Antibody Fv designs against a metazoan cullin neddylation domain-containing protein

The target is a cullin neddylation domain-containing protein from Metazoa, possibly a single domain of it: GVKIQTVAAKGESEPERKETRNKVDEDRRHEIEAALVRIMKARKRMPHNLLVSDVTLQLKSRFLPSPVFIKKRIEGLIEREYLARTPEDRKIYIYLA

The starting antibody Fv has these heavy (H:) and light (L:) chains: VH: DVQLQESGPSLVKPSQTLSLTCSVTGDSVSNLAVSWIRKFPGNRLEYMGYVKRNGRTYYNPSLKSRISITRDTSKNQYYLDLNSVTTEDTATYYCANRFLDYWGQGTLVTVSA VL: DIVLTQSPATLSVTPGNSVSLSCRASQSVSGFLHWYQQKSHESPRLLIKFASILDSGIPSRFSGSGSGTDFTLSINSVETEDFGMYFCQQDRTRPFTFGGGTKLEIK

The predicted pose of the binder on its target:
């Protein structure tokens, strides 16, 4: 006999759901990175907590970024040398020209 | 302000090594990350590579076997060496900071027999 | 390599009119897309960083928009000093690449 899936919902398959989730996650990562660069290029120097707050305010109408996820994006920008921590206070970031 | 200035020969013979210096001046410029870019006749720009603040380098794969970027942090000077040049390496060469916010004036290098 | 395709290659405009220049990436560069102006015998000059951030000292008639693969540089009311070459540049993915440029010239 042939097994037939009787629920023909027009939903995504498991690979399609994973692909959609990955695209959303990538878009959100890019939006956080863009907001971070926009703020830091304008401000030049910011404490961590204020930077996180500003990013959250800019993005909250689109999605609510977690502080942990924002911190991971900051660390990535430091690795890419867009940002650095100040030597005198590691909770302060500077935009590298 | 940060200023960058390229220097070196304007004429290089084929098969020789093209060697350029980028001198960096201005406030608090030690350990700058520096990029090299060239502009070919016909307005095509090519990103050649950079040296990071920690001294590690990145080279465009199209140039990897021929390019070397080095620095002398005590002099705030950055060096580009391009080996085995041909006439196709004729271009205006620029240095800039890592993120291309500040550019030098550029120096035209002609490769000709 | 990410190919940045700029269109049109040449744009003829009468001063006072507004124009838009296009840059399309062969794959997403997120917001890591930057615009430069280069006039004859000068070095490139940063206009717009990260798709939409006007650099210090750049007139407000310049603006940028887009993300991902489609980007636009707009000049509202072109002035005679705006004629020259315009390049987009991406630094999301190595090797970093430039577009082929758009020449903005007087009509």

All structures here are computed, and every effect on binding is a prediction drawn from them, not a measurement. Numbering is sequential along each chain, and residues without a prefix belong to the target.

The L:S30T+L:S52W edits are predicted to leave affinity for the target about where it is. In CDR-L1, L:Ser30 donates or accepts a hydrogen bond with the target's His30, whereas threonine only grazes His30 and Glu26. In CDR-L2, L:Ser52 has no steady contact, and tryptophan reaches the helix at His30, Glu31 and Ala34. Elsewhere, L:Phe50 picks up Leu77 and H:Asn97 loses its bond to the Ala97 backbone. Gains and losses may be cancelling, and the starting design remains the baseline.

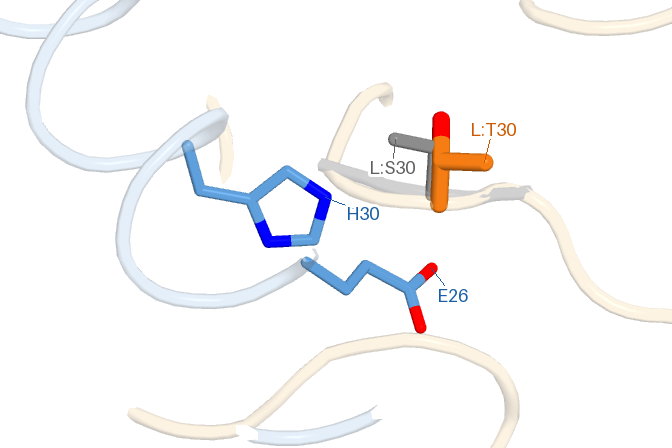
L:S30T near Glu26 and His30, with the old binder laid onto the new pose, the old side chain in gray, the new one in orange and target residues in blue. In every panel, a dashed line is a polar contact in that particular model; the description keeps to bonds found in a majority of the models.

Predicted binding by the L:F50Y variant trails that of the baseline. L:Phe50, in CDR-L2, lies against Glu33, Ala34 and Val37 on a target helix. Tyrosine adds only a hydroxyl, which may be hard to accommodate against the small nonpolar side chains there. The variant cannot be placed reliably on the target, so that reading is tentative.

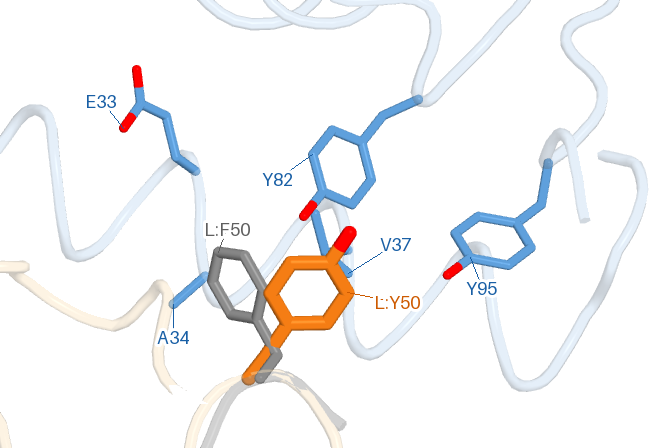
L:F50Y laid onto the earlier pose, with Glu33, Ala34, Val37, Tyr82 and Tyr95.

When H:N97L+H:D101F is introduced, the modeled complex is weaker. Both positions are in CDR-H3, where H:Asn97 touches Ala97 and hydrogen-bonds to its backbone, and H:Asp101 sits just within reach of Lys41, Tyr95 and Ala97. Leucine cannot make that side-chain bond, and phenylalanine replaces a negative charge near a lysine with a bulky ring. Either could matter, but the design yields no dependable pose and does not separate them.

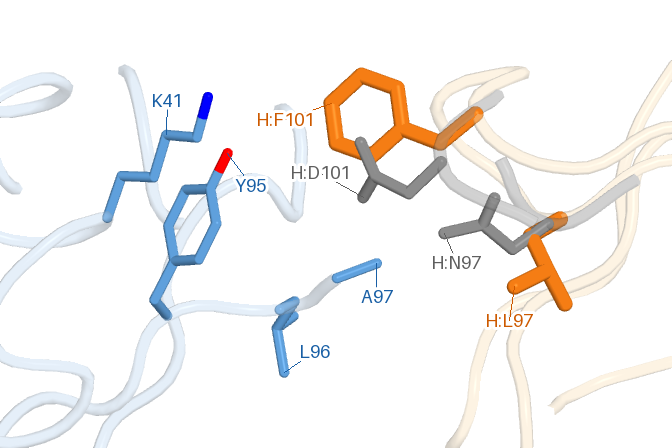
H:N97L and H:D101F with Lys41, Tyr95, Leu96 and Ala97.

For L:S30L, the computation gives weaker binding to the target. Leucine is larger than serine and has no hydroxyl to offer His30. Losing that hydrogen bond is a plausible cause, although the variant's position on the target is too uncertain to confirm it.

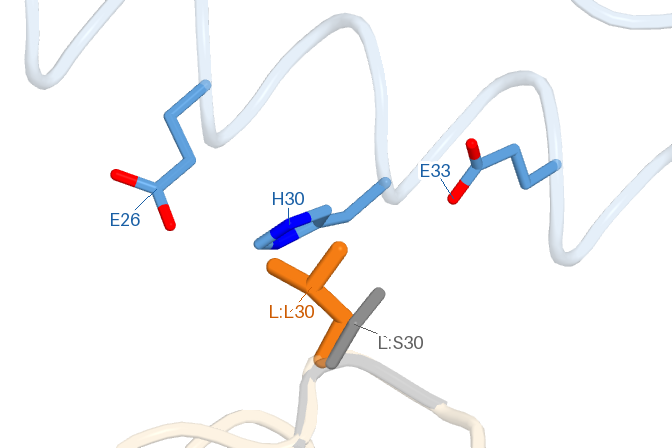
L:S30L laid onto the earlier pose, beside Glu26, His30 and Glu33.

Compared with the baseline, the binder carrying L:D91V shows a predicted loss of affinity. The carboxylate of L:Asp91, in CDR-L3, hydrogen-bonds to Tyr82 in a target loop. Valine cannot accept a hydrogen bond with its side chain and would probably leave the tyrosine hydroxyl without a partner. The model does not settle on a pose, so the new contacts are unknown.

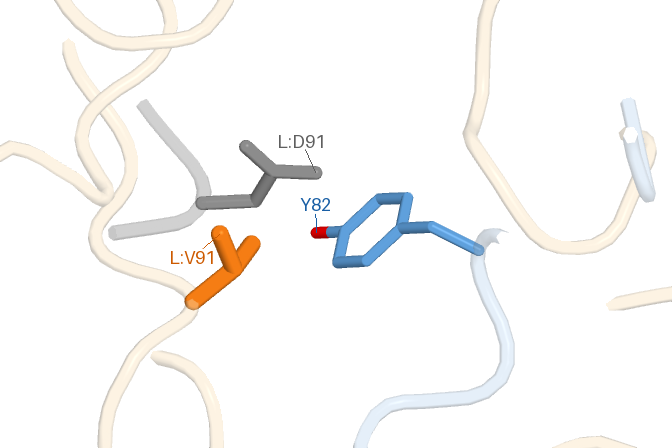
L:D91V beside Tyr82.

The L:F32H edit is expected to compromise affinity for the target. L:Phe32, in CDR-L1, rests against Glu33 and Tyr82, spanning the helix and the neighboring loop. Histidine keeps a ring, but a smaller and more polar one, which may fill this space less well. Here too there is no trustworthy pose to check, and the baseline is still the starting design.

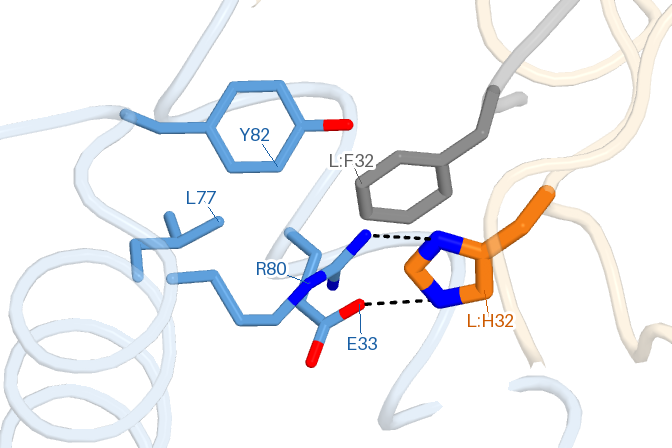
L:F32H with Glu33, Leu77, Arg80 and Tyr82.

Modeled binding by the L:R92P variant resembles that of the baseline. L:Arg92, in CDR-L3, hydrogen-bonds to Arg80 through its backbone while holding its own positive charge close to that arginine. Proline removes the repulsion and lies against Arg80, but the backbone bond disappears. The backbone of L:Gly31 also gains a bond to His30. The exchange appears roughly even, and the edit is not kept.

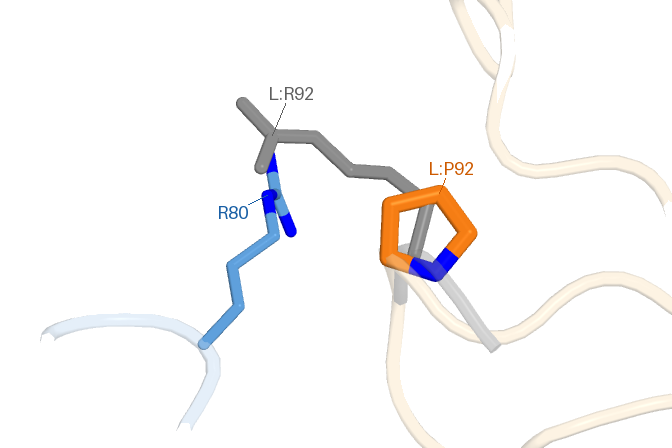
L:R92P beside Arg80, with the old binder laid onto the new pose.

With H:N31R+L:R92Y introduced, the predicted complex is much tighter. L:Tyr92 removes the like charge as proline does, but it also keeps the backbone bond to Arg80 and lays its side chain against the arginine, a pairing that suits aromatic rings. Position H:31, in CDR-H1, has no steady target contact as either asparagine or arginine. Elsewhere, L:Ser67 reaches His30 and H:Asn97 loses its bond to Ala97. The contacts point toward the tyrosine, though neither edit is tested alone. Both enter the new baseline.

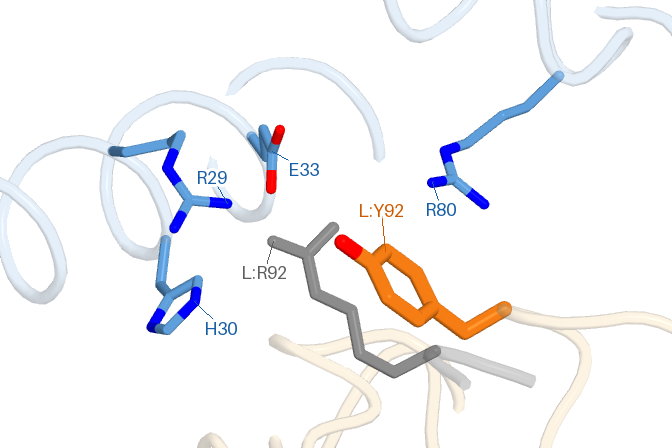
L:R92Y with Arg29, His30, Glu33 and Arg80.

The computed result for H:R98L+L:F50L is weaker binding. In the baseline, H:Arg98 of CDR-H3 forms a salt bridge with Glu81, while leucine only brushes Glu81 and Ala97. L:Leu50 keeps Val37 but gives up the phenylalanine's contacts with Glu33 and Ala34, and H:Phe99 loses Leu96 and Ala97. New interactions, including bonds from H:Asp101 to Lys41 and Tyr95, apparently fall short of compensating. The loss cannot be assigned to either edit.

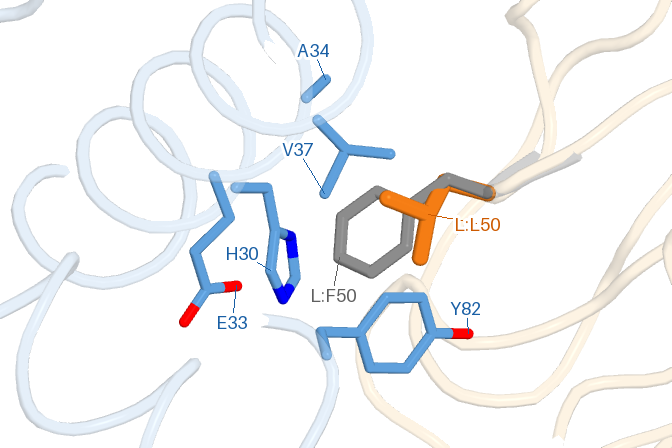
L:F50L with His30, Glu33, Ala34, Val37 and Tyr82.

Relative to the baseline, the binder carrying L:S30T alone shows a loss of predicted affinity. Threonine again fails to keep the hydrogen bond to His30 and makes only slight contact with Glu33, although L:Phe32 gains Glu33 and L:Phe50 gains Tyr82. Its extra methyl group may prevent the hydroxyl from lining up with the histidine. The earlier neutral result could reflect compensation by L:S52W, but the baseline also differs between the two designs.

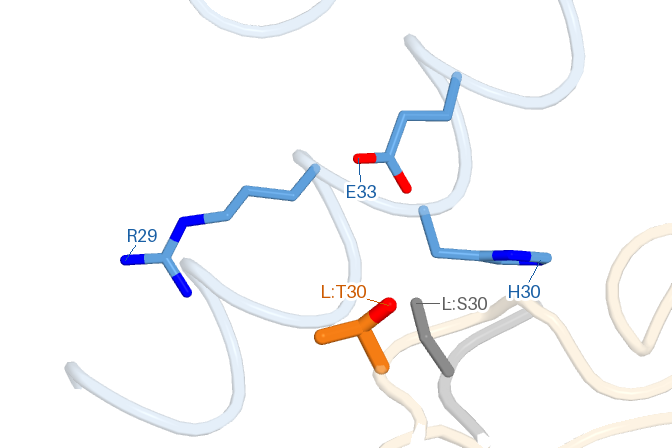
L:S30T with Arg29, His30 and Glu33.

The H:V34W edit boosts predicted affinity for the target. Neither valine nor tryptophan at this CDR-H1 position makes steady contact with the target, so the effect seems to be indirect. In CDR-H2, H:Tyr50 now touches and hydrogen-bonds to Glu81, and H:Arg53 lies against Leu96. The larger side chain may reposition that neighboring loop from within the heavy domain. This design becomes the baseline.

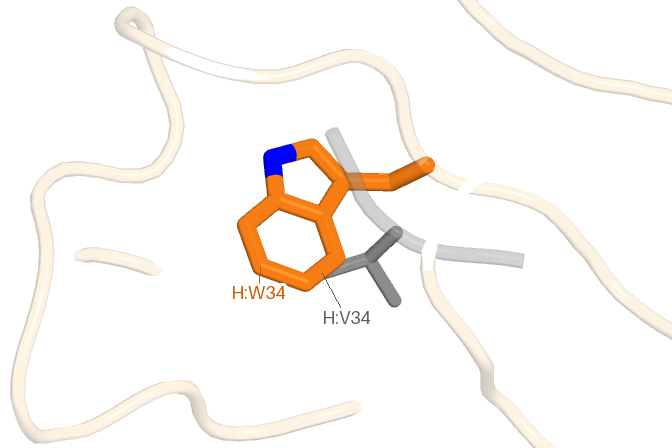
H:V34W, with no target residue close enough to be drawn.

Binding by the H:R53S+L:R94L variant is predicted to fall far behind that of the baseline. The long side chain of H:Arg53 covers Leu96, which serine does not reach. L:Arg94, in CDR-L3, is only marginally in touch with Glu81, and leucine has no steady contact at all. The pose shifts, and despite some new contacts with Tyr82, Tyr95 and Ala97, H:Tyr50 loses Glu81 and H:Arg98 loses a bond to the Arg80 backbone. One or both arginines may help hold the binder in register.

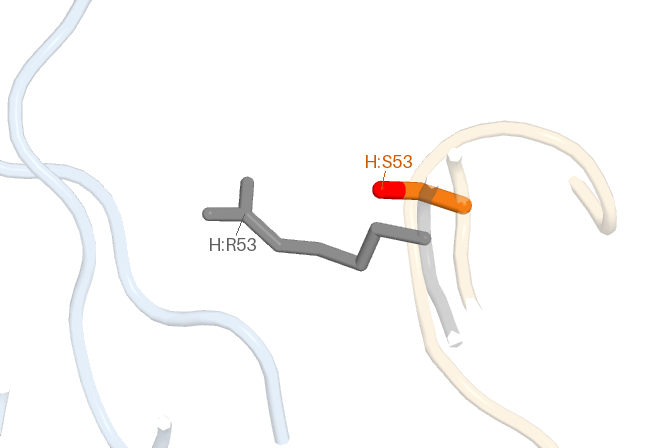
H:R53S with the old binder laid onto the new pose and no target residue near enough to be drawn.

When L:I53N+L:R94S is introduced, the modeled complex is much weaker. L:Ile53, in CDR-L2, sits against Val37 and Arg38. Asparagine touches Ala34 and hydrogen-bonds to its backbone and to Arg38, but leaves Val37, and exposed hydrogen bonds can be a poor substitute for nonpolar contact. L:Ser94 loses the slight contact with Glu81, and H:Tyr50 lies less closely against that glutamate, although H:Lys52 moves in. Both designs that remove L:Arg94 lose heavily, suggesting that its charge matters, but each carries a second edit.

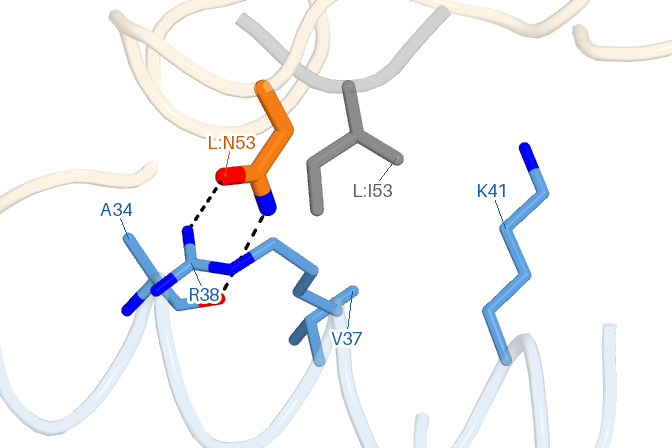
L:I53N with Ala34, Val37, Arg38 and Lys41.

For H:R53Y+H:F99P, computed binding is far weaker. H:Tyr53 keeps the contact with Leu96. H:Phe99, in CDR-H3, spans Glu81, Tyr82, Leu96 and Ala97, of which proline retains only Tyr82 and Ala97. A few nonpolar contacts appear elsewhere, but the salt bridges from H:Arg98 to Glu81 and from L:Asp55 to Lys41 break, and L:Ile53 leaves Val37. Such scattered losses could arise if proline's rigid backbone distorts the loop, though the tyrosine may contribute.

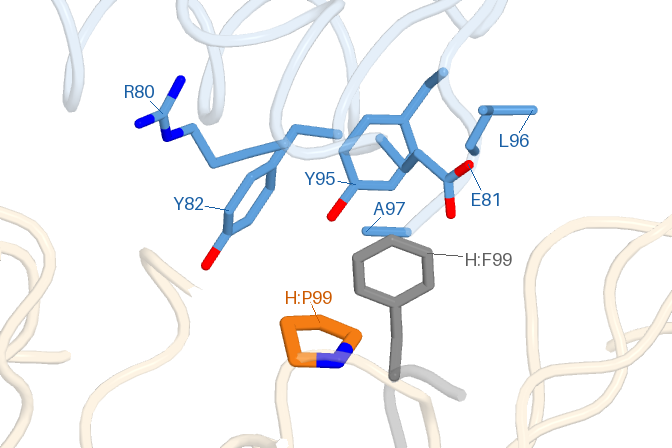
H:F99P with Arg80, Glu81, Tyr82, Tyr95, Leu96 and Ala97.

In comparison to the baseline, the binder carrying H:F99G shows a predicted gain in affinity. Glycine gives up all of the ring's contacts and instead forms a backbone-to-backbone hydrogen bond with Ala97. H:Leu32 reaches Leu96. H:Lys52 and H:Arg98 lose their salt bridges to Glu81, but the lysine lies against it and the arginine moves its hydrogen bond from the backbone of Arg80 to that of Glu81. Removing the ring probably lets the loop approach more closely, with a flexibility and a backbone NH that proline lacks. The edit joins the baseline.

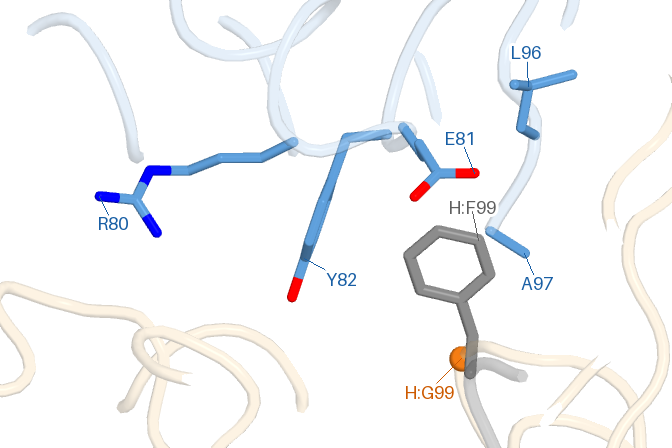
H:F99G with Arg80, Glu81, Tyr82, Leu96 and Ala97.

The H:R53Y edit on its own lowers predicted affinity for the target. Tyrosine keeps Leu96 and adds Ile94, while H:Leu32 gains Tyr95 and the H:Ala33 backbone bonds to that of Leu96. However, H:Arg31 comes close to the like-charged Lys44, and the light chain loses the L:Ser30 bond to His30, the L:Lys49 contact with Lys41 and the L:Ile53 contact with Val37. The ring may draw the heavy chain toward the target's strand at the light chain's expense. The edit is not kept.

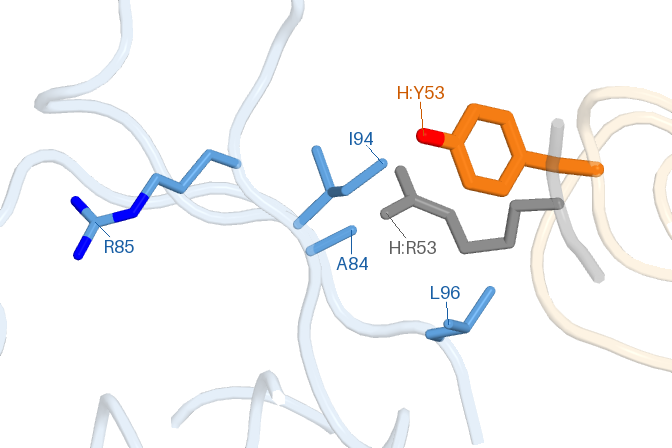
H:R53Y with Ala84, Arg85, Ile94 and Leu96, the old binder laid onto the new pose.

The best design overall carries H:N31R+H:V34W+H:F99G+L:R92Y. It has a confidently modeled interface and is predicted to bind far better than the starting Fv.

Its sequences are: VH: DVQLQESGPSLVKPSQTLSLTCSVTGDSVSRLAWSWIRKFPGNRLEYMGYVKRNGRTYYNPSLKSRISITRDTSKNQYYLDLNSVTTEDTATYYCANRGLDYWGQGTLVTVSA VL: DIVLTQSPATLSVTPGNSVSLSCRASQSVSGFLHWYQQKSHESPRLLIKFASILDSGIPSRFSGSGSGTDFTLSINSVETEDFGMYFCQQDYTRPFTFGGGTKLEIK

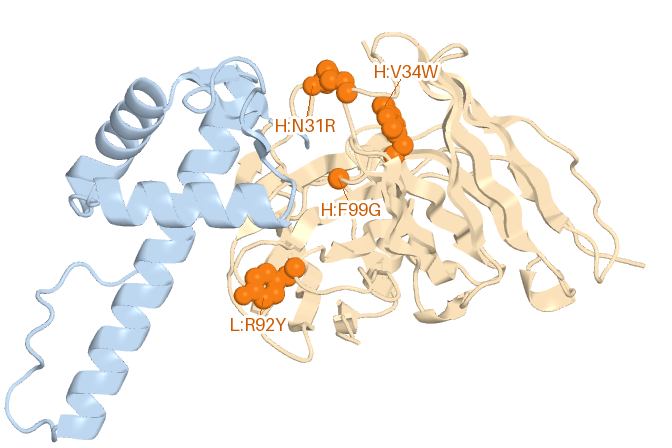
The whole final complex, with the target in pale blue, the binder in pale orange and the side chains that differ from the start as orange spheres.

The predictions favor a binder that holds the target's helix from His30 to Lys41 together with the Arg80 to Tyr82 segment and the Leu96 and Ala97 end of the chain. Along the helix, they favor serine at L:30 to bond with His30, phenylalanine at L:50 over Ala34 and Val37, and probably a nonpolar side chain such as L:Ile53 beside it. L:Lys49 and L:Asp55 meet Lys41, the aspartate through a salt bridge.

Around Tyr82, the models prefer a hydrogen-bond acceptor at L:91 and a nonpolar ring at L:32, with L:His34 supplying a further bond. Arg80 appears best matched by an uncharged aromatic at L:92 that preserves the backbone bond. Glu81 is met by H:Tyr50, H:Lys52, H:Arg98 and L:Arg94, the last forming a salt bridge in the final model, so polar and basic side chains seem suited there. At the end of the target chain, the predictions favor arginine at H:53 against Leu96 and glycine at H:99 for a backbone bond to Ala97, with tryptophan at H:34 helping indirectly.

The predictions argue against enlarging L:Ser30, making L:Phe32 or L:Phe50 more polar, making L:Asp91 nonpolar and putting tyrosine at H:53. Less certainly, since these edits come only in pairs, they discourage proline at H:99, nonpolar replacements at H:97, H:98 and H:101, and removal of L:Arg94. Added local contacts are worth keeping only when the rest of the modeled interface holds with them.